Engineer: The site on this STAS domain-containing protein mixes exposed hydrophobic side chains with charged and polar ones. How does a binder cover the greasy parts without stranding the polar groups?

The target is: MLAIAPGWELEVDRGPGWLLAKLKSGDVNASDTPPLADELWSMLERHFVYRVVLDLDEIELLHSYLLGQLVLLDKRVREHGGMMRLCGLSSFNQRVLRLHGLDVRFPTYGDLEEAVMGFSRKPR

The starting minibinder, 67 residues long, is: SLEEIVEEFKEEFRRASEKGDLDAMFRVLRRLYSLGKEALRSGKDPDAVIIAYVRLYHEYLEAARRQ

Modelled complex:
């Protein structure tokens, strides 16, 4: 668990060839401006791993600042031959991505296991 | 219509913002969020609601910074 800004934490783990991160916002006084891209990038560089899964299931709204952080990180990892995958997005937040033209840019999955495996389980 | 309800919420938010009433502003955001989730669940087009929510949330965050 890494505190990255007031009211923002990253829960980080390693998978085979992936950095696995969950972004947590657990404080009513949370900052609106977490340095997500810089913090995750620093961890990716330190471990020489340029593939990251970001779990966003605790994030109620992907507001414009958070979207900007995702774009910055995606750009950096792609420049190093890596990739960023997202999981845990609510239907609301998936529509937010679509409305910003980002739904085709970021591969999204239902949960962490699906994101690591790289495919979605069949809808039930 | 959802669009008419959204315009009522926007006006309520604007009035709260003029008073600097962050709690009232946030209460409007919660209602917009609930409305958007309900639209998604019921198969209605949520886009007017989501666009308003995202825009007003940004305004709320900026107002909170000034206090």
């Amino acid at each position: 668990m890494l505190a990255i800004a007031p009211g923002w934490e990253l829960e980080v783990d390693r998978g085979p060839g992936w950095l696995l991160a969950k972004l947590k916002s657990g404080d009513v006084n949370a900052s609106d401006t977490p340095p997500l891209a810089d913090e995750l990038w620093s961890m990716l560089e330190r471990h020489f791993v340029y593939r990251v899964v970001l779990d966003l299931d605790e994030i109620e709204l992907l507001h414009s600042y958070l979207l900007g952080q995702l774009v910055l990180l995606d750009k950096r990892v792609r420049e190093h031959g890596g990739m960023m995958r997202l999981c845990g997005l609510s239907s609301f937040n998936q529509r937010v991505l679509r409305l910003h033209g980002l739904d085709v840019r970021f591969p999204t999955y239902g949960d962490l296991e699906e994101a690591v495996m790289g495919f979605s389980r069949k809808p039930r | 219509s959802l669009e008419e309800i959204v315009e009522e919420f926007k006006e309520e938010f604007r009035r709260a913002s003029e008073k600097g009433d962050l709690d009232a502003m946030f209460r409007v955001l919660r209602r917009l969020y609930s409305l958007g989730k309900e639209a998604l669940r019921s198969g209605k087009d949520p886009d007017a609601v989501i666009i308003a929510y995202v825009r007003l949330y940004h305004e709320y965050l900026e107002a909170a910074r000034r206090q």

Analyst: Every structure and outcome here is a computed prediction, and none is a measurement. At the start, the binder's second and third helices cover target L61, F92, V96 and L99, with salt bridges to target D32, E60 and R95. Each candidate is built from the best design so far, the incumbent, and compared with it.

Engineer: Say we put Y33F and I50V into the binder. Gain, loss, or no real change in binding?

Analyst: A large predicted loss. Binder Y33 rests against target E60 and F92, and binder I50 against target F92, R95 and L99. With a hydroxyl and a methyl group removed, the candidate has no reliable placement, and neither replacement can be singled out.

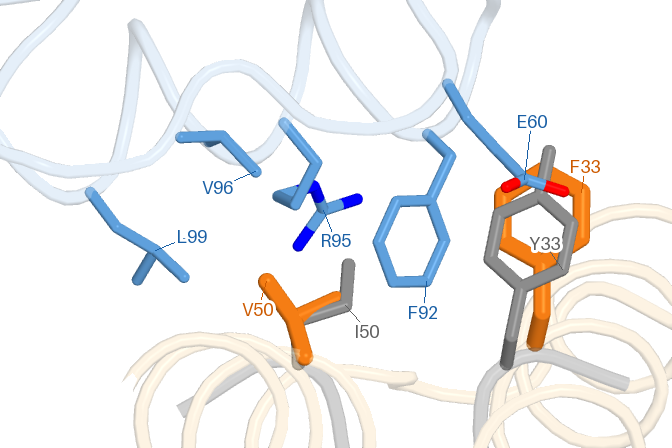
Binder I50V and Y33F near target E60, F92, R95 and L99, with old side chains gray, new ones orange and target residues blue. Here and below, any dashes link polar atoms that lie close in one sampled model; the text counts only contacts that most of the models share.

Engineer: Do Y53F and R65D make it bind better?

Analyst: No, it is predicted to bind far worse. Binder Y53 lies against target L61 and F92, while binder R65 forms a salt bridge with target D32. Aspartate could turn that attraction into repulsion, but there is no dependable complex to inspect, and the missing hydroxyl may also matter.

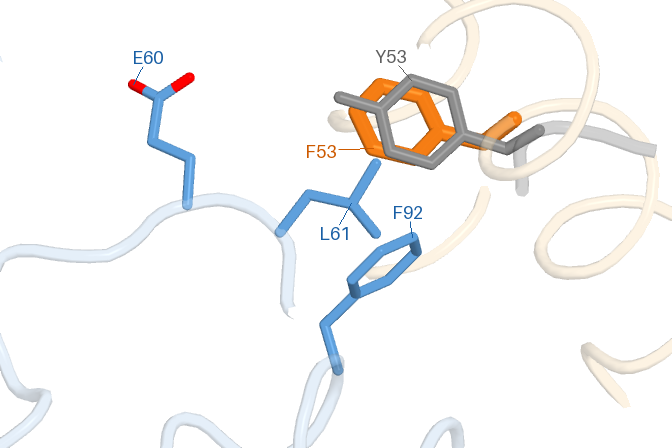
Binder Y53F with target E60, L61 and F92.

Engineer: What's the verdict on P46A with L61M?

Analyst: Favourable: predicted binding improves, and both enter the incumbent. Alanine only grazes target R95, where proline sat against it. Methionine keeps leucine's contact with target H63 but leaves target D32. Binder Y57 also gains target H63, while binder D45 loses its salt bridge to target R95. A flexible methionine may let the helix settle better, though the two effects aren't separated.

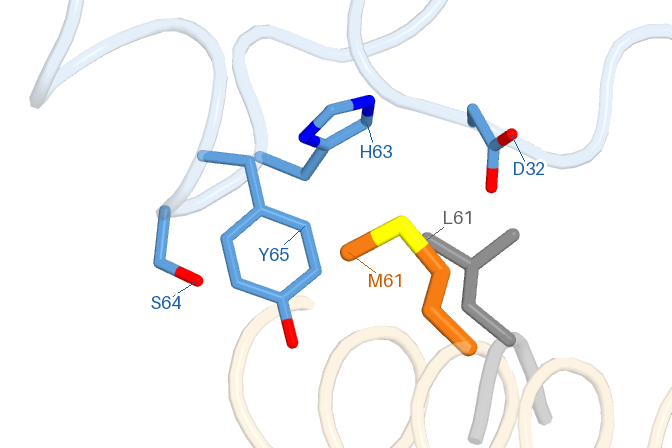
Binder L61M with target D32, H63, S64 and Y65.

Engineer: Suppose we introduce Y57L and M61Y. Gain, loss, or no real change?

Analyst: A large computed loss. Binder Y57 covers target L61 and H63, and binder M61 also meets that histidine. Removing one ring and adding another a turn away might leave both a gap and a clash, but the candidate's position on the target is too uncertain to tell.

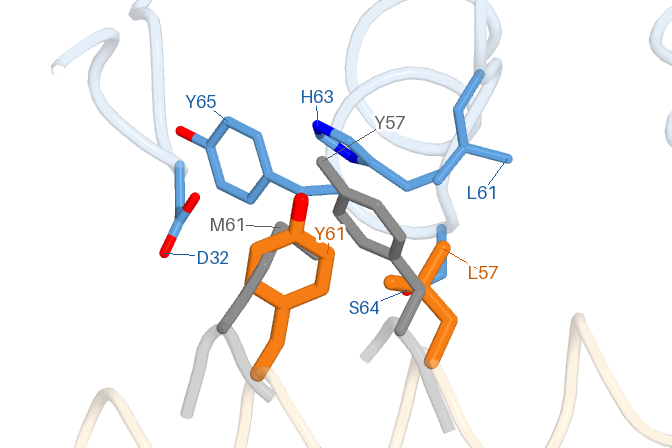
Binder Y57L and M61Y with target D32, L61, H63 and Y65.

Engineer: Does I50F with R65Y improve binding?

Analyst: No, modelled binding is much weaker, with no convincing bound arrangement. Binder I50 fits among target F92, R95 and L99, where a rigid ring may be too bulky. Binder R65 only brushes target D32 in this incumbent, though its replacement could still contribute.

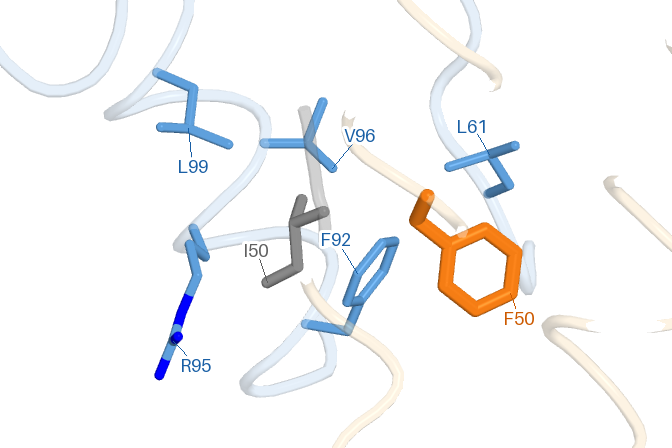
Binder I50F with target F92, R95, V96 and L99.

Engineer: What's the verdict on D47S?

Analyst: Unfavourable, with weaker predicted binding. Binder D47 makes a salt bridge with target R95 and touches target L99, whereas serine holds no lasting contact. Being shorter and uncharged, it probably cannot secure the arginine.

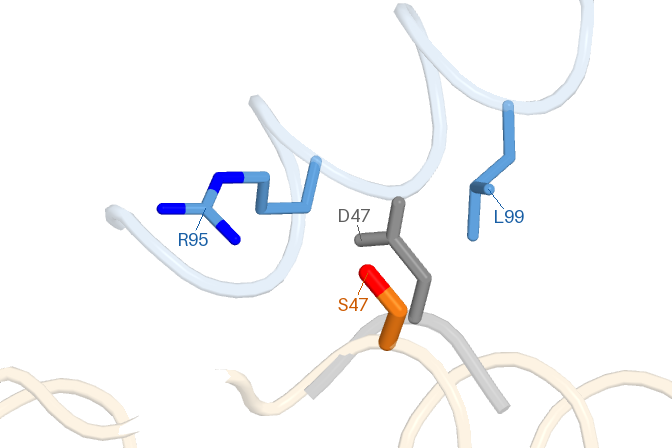
Binder D47S with target R95 and L99.

Engineer: Say we make M61F and E62R. Gain, loss, or neither?

Analyst: A predicted loss. Binder residue 61 shifts from target H63 to target V28, and binder V54 loses target V96. Binder residue 62 has no stable contact before or after. The phenyl ring may pull the helix out of position, although the charge reversal could play a part.

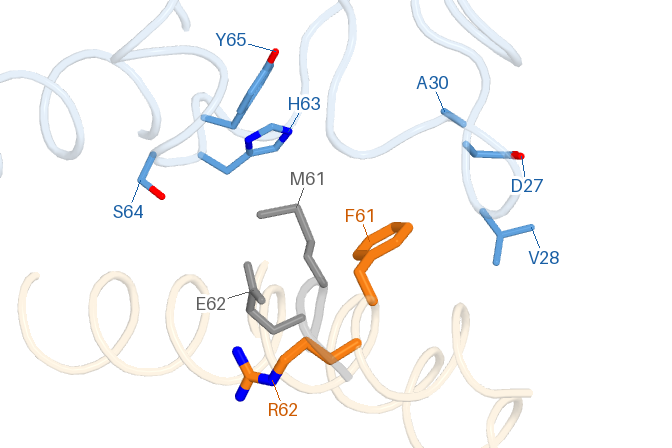
Binder M61F and E62R with target V28, H63, S64 and Y65.

Engineer: Do K37R and L40I help it bind?

Analyst: No, binding is expected to fall sharply. On the binder's second helix, K37 skims target F92 and L40 leans on it. Isoleucine branches closer to the backbone and arginine has a broader tip, so either could spoil the fit. No trustworthy complex emerges to show which.

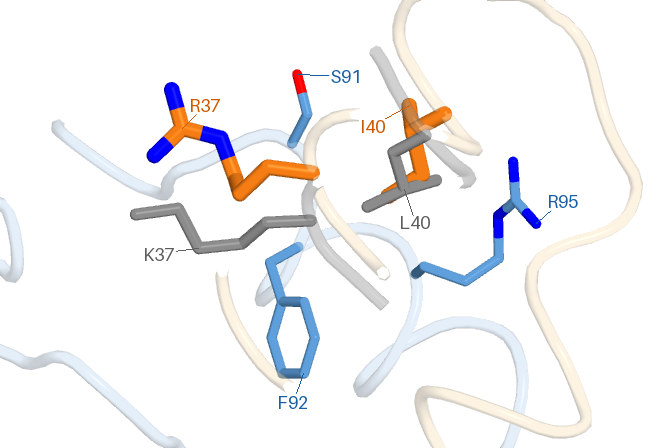
Binder L40I and K37R with target S91, F92 and R95.

Engineer: What's the verdict on Y33F alone?

Analyst: Strongly unfavourable in the prediction. Phenylalanine still meets target E60 and F92, as tyrosine does, but binder V54 loses target V96. The hydroxyl seems to matter, perhaps because it suits the nearby glutamate, yet the contacts don't explain so large a drop.

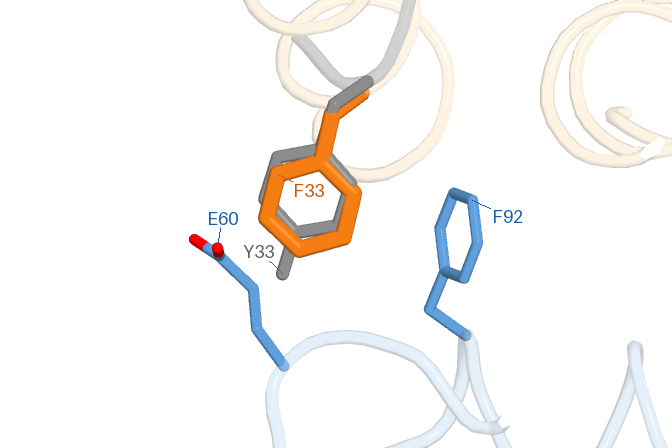
Binder Y33F with target E60 and F92.

Engineer: Say we engineer in V54H. Gain, loss, or no real change?

Analyst: A large predicted gain, making this the incumbent. Valine, midway along the binder's third helix, touches only target V96. Histidine keeps that contact, reaches target H63, S64 and H100, and hydrogen bonds to the backbone of target L62. Its ring likely fills spare room while giving a polar group in the target's loop a partner, which valine's side chain cannot do.

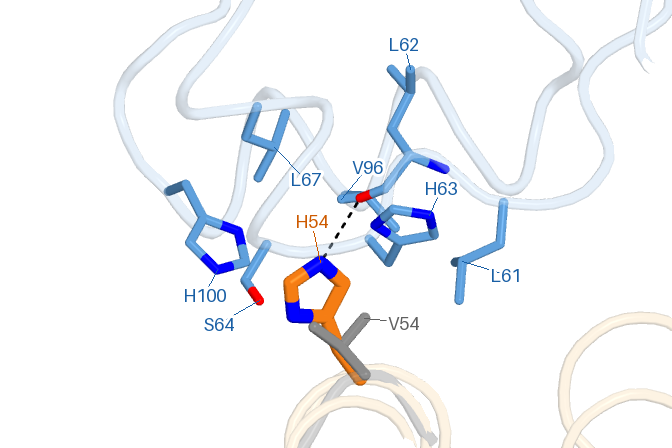
Binder V54H with target L62, H63, S64, V96 and H100.

Engineer: Do A46E and R65W strengthen binding?

Analyst: No, computed binding is far weaker, and the placement becomes uncertain. Binder A46 is just within reach of target R95. Binder R65 now hydrogen bonds to target T33 and Y65 and lies against that tyrosine. Tryptophan may be unable to reproduce those bonds, while the new glutamate adds charge between binder D45 and D47. Either could hurt.

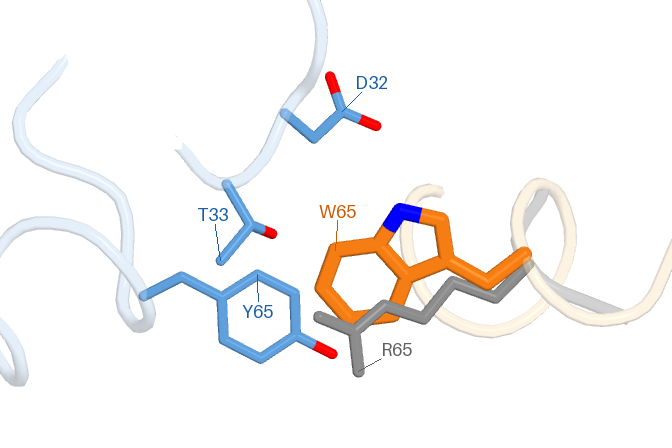
Binder R65W, laid onto the earlier design's pose, with target D32, T33 and Y65.

Engineer: What's the verdict on Y33F combined with L40I?

Analyst: Unfavourable, with much weaker predicted binding and no settled orientation. Binder Y33 and L40 both contact target F92 in the incumbent. Y33F is already costly alone in the previous incumbent, so this says little about isoleucine.

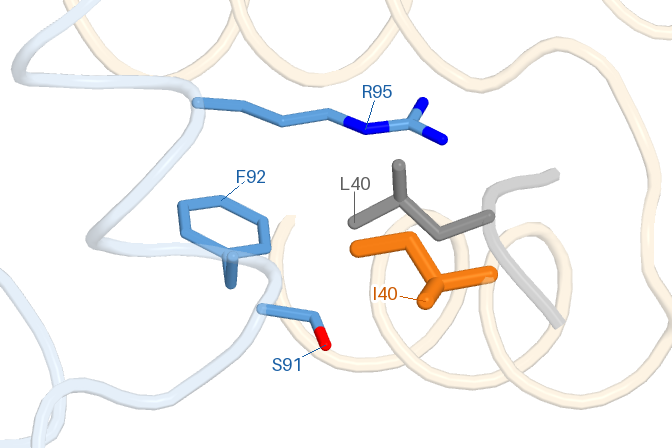
Binder L40I with target S91, F92 and R95.

Engineer: Suppose we use L40N and I50V. Gain, loss, or neither?

Analyst: A large modelled loss. Binder L40 and I50 both help bury target F92, with I50 also reaching target R95 and L99. A polar asparagine and a smaller valine plausibly thin that hydrophobic cover, though the new contacts can't be read with confidence.

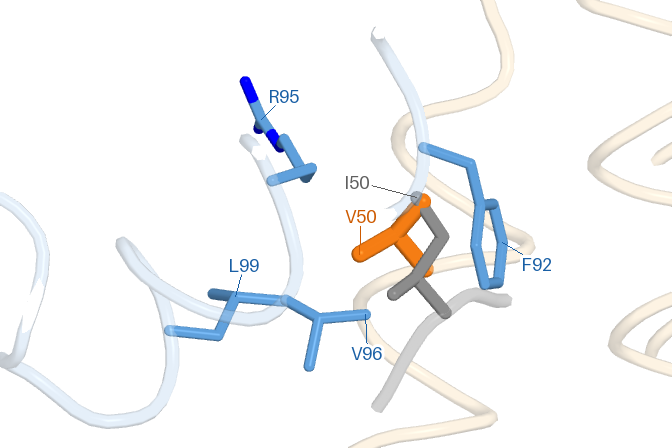
Binder I50V with target F92, R95, V96 and L99.

Engineer: Do R31Q and I51L make it bind better?

Analyst: Yes, predicted binding goes up, and both carry forward. Binder residue 31 has no steady target contact in either form, and binder residue 51 touches target L99 in both. Leucine may suit the helix better, or removing a charge may help, but the contacts leave the gain unexplained.

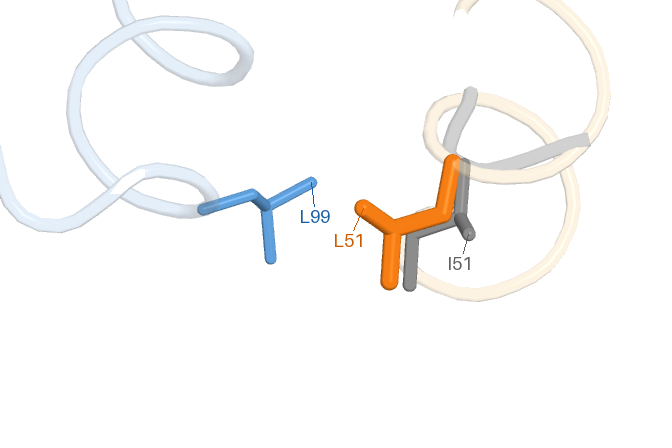
Binder I51L with target L99.

Engineer: What's the verdict on L51N with H58Q?

Analyst: Very unfavourable for predicted binding, with no credible docked position. Binder L51 covers target L99, while binder H58 hydrogen bonds to target S64 and rests on target Y65. Asparagine is a poor partner for leucine, and glutamine lacks histidine's ring, so both are plausible causes.

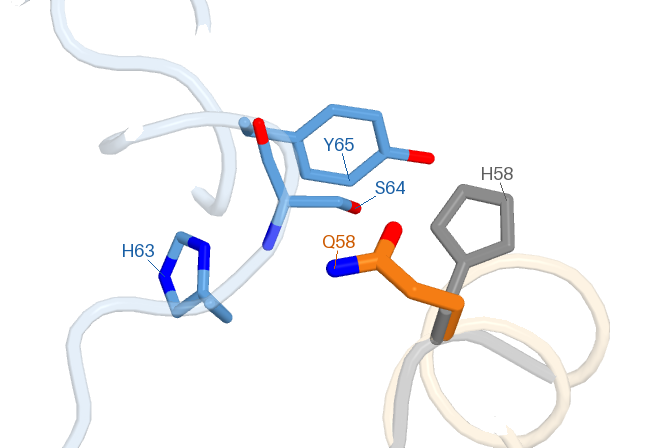
Binder H58Q, laid onto the earlier design's pose, with target H63, S64 and Y65.

Engineer: Say we introduce E11R. Gain, loss, or no real change?

Analyst: No real change is predicted, so the incumbent stays. Binder residue 11 sits on the first helix, and neither side chain makes a lasting target contact, which probably explains why reversing the charge is tolerated.

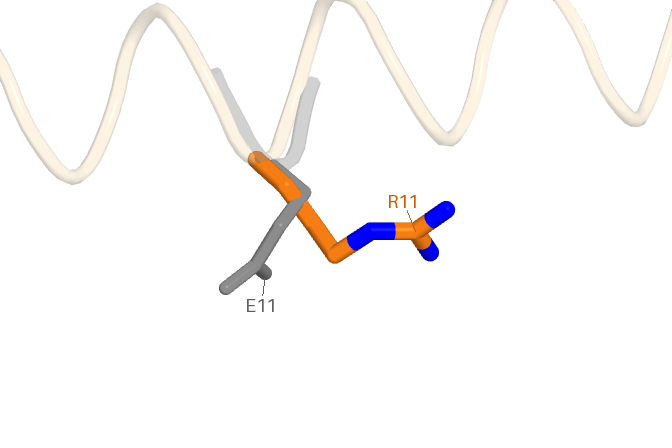
Binder E11R, with no target residue close enough to be drawn.

Engineer: Does I50F by itself improve binding?

Analyst: No, it is expected to bind far worse. Isoleucine nestles among target F92, R95 and L99, and phenylalanine alone is enough to leave the complex unresolved. That suggests the space cannot take an aromatic ring.

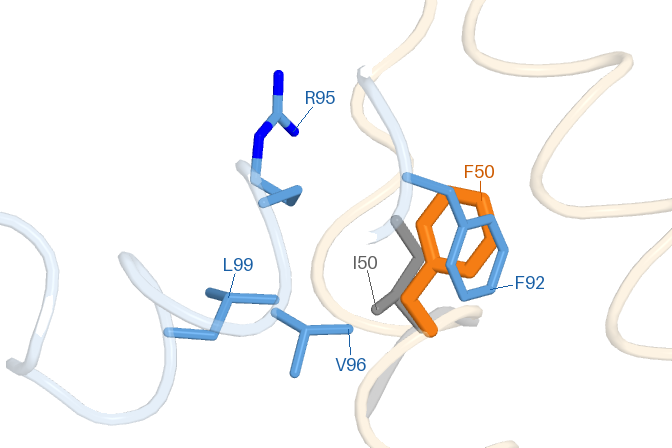
Binder I50F, laid onto the earlier design's pose, with target F92, R95, V96 and L99.

Engineer: What's the verdict on I50V with Y57V?

Analyst: Unfavourable, with far weaker computed binding. Binder V50 keeps isoleucine's partners and adds target V96, while binder V57 retains target L61 but loses target H63. Binder L51 also leaves target L99, and binder H58 loses its hydrogen bond to target S64. Removing the tyrosine ring may loosen the helix's seating, but neither replacement is isolated.

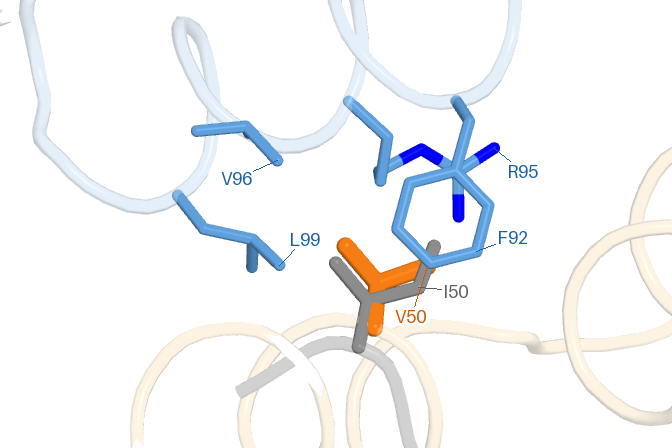
Binder I50V with target F92, R95, V96 and L99.

Engineer: Which design comes out best overall?

Analyst: The one carrying R31Q, P46A, I51L, V54H and L61M. It is predicted to bind far better than the start, with a confidently modelled interface.

Its sequence is: SLEEIVEEFKEEFRRASEKGDLDAMFRVLRQLYSLGKEALRSGKDADAVILAYHRLYHEYMEAARRQ

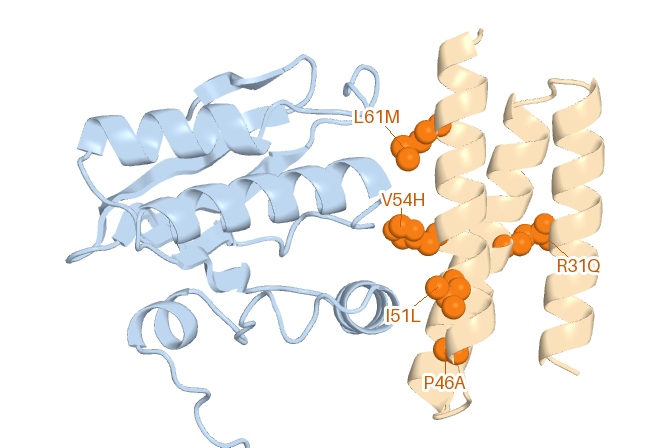
The whole final complex, with the target pale blue, the binder pale orange and side chains that differ from the start as orange spheres.

Engineer: So what does this target want from a binder?

Analyst: The predictions favour a closely fitted hydrophobic centre: binder Y33, L40, I50 and Y53 around target F92, and binder L51 on target L99. Complementary charges flank it, with binder R30 facing target E60 and binder D47 facing target R95.

Along target residues 61 to 65, they favour side chains that combine packing with hydrogen bonding. Histidine at binder position 54, reaching the target backbone, has the clearest support. Binder Y57 and M61 cover target H63, binder H58 bonds to target S64, and binder E62 and R65 bond to target Y65, although their individual contributions aren't established.

On the binder, the predictions argue most directly against putting phenylalanine at 50, dropping the hydroxyl at 33 or trading the acid at 47 for serine. Smaller side chains at 50 and 57, and polar ones at 40 and 51, also fare badly, but appear only in paired replacements, so those warnings are less certain.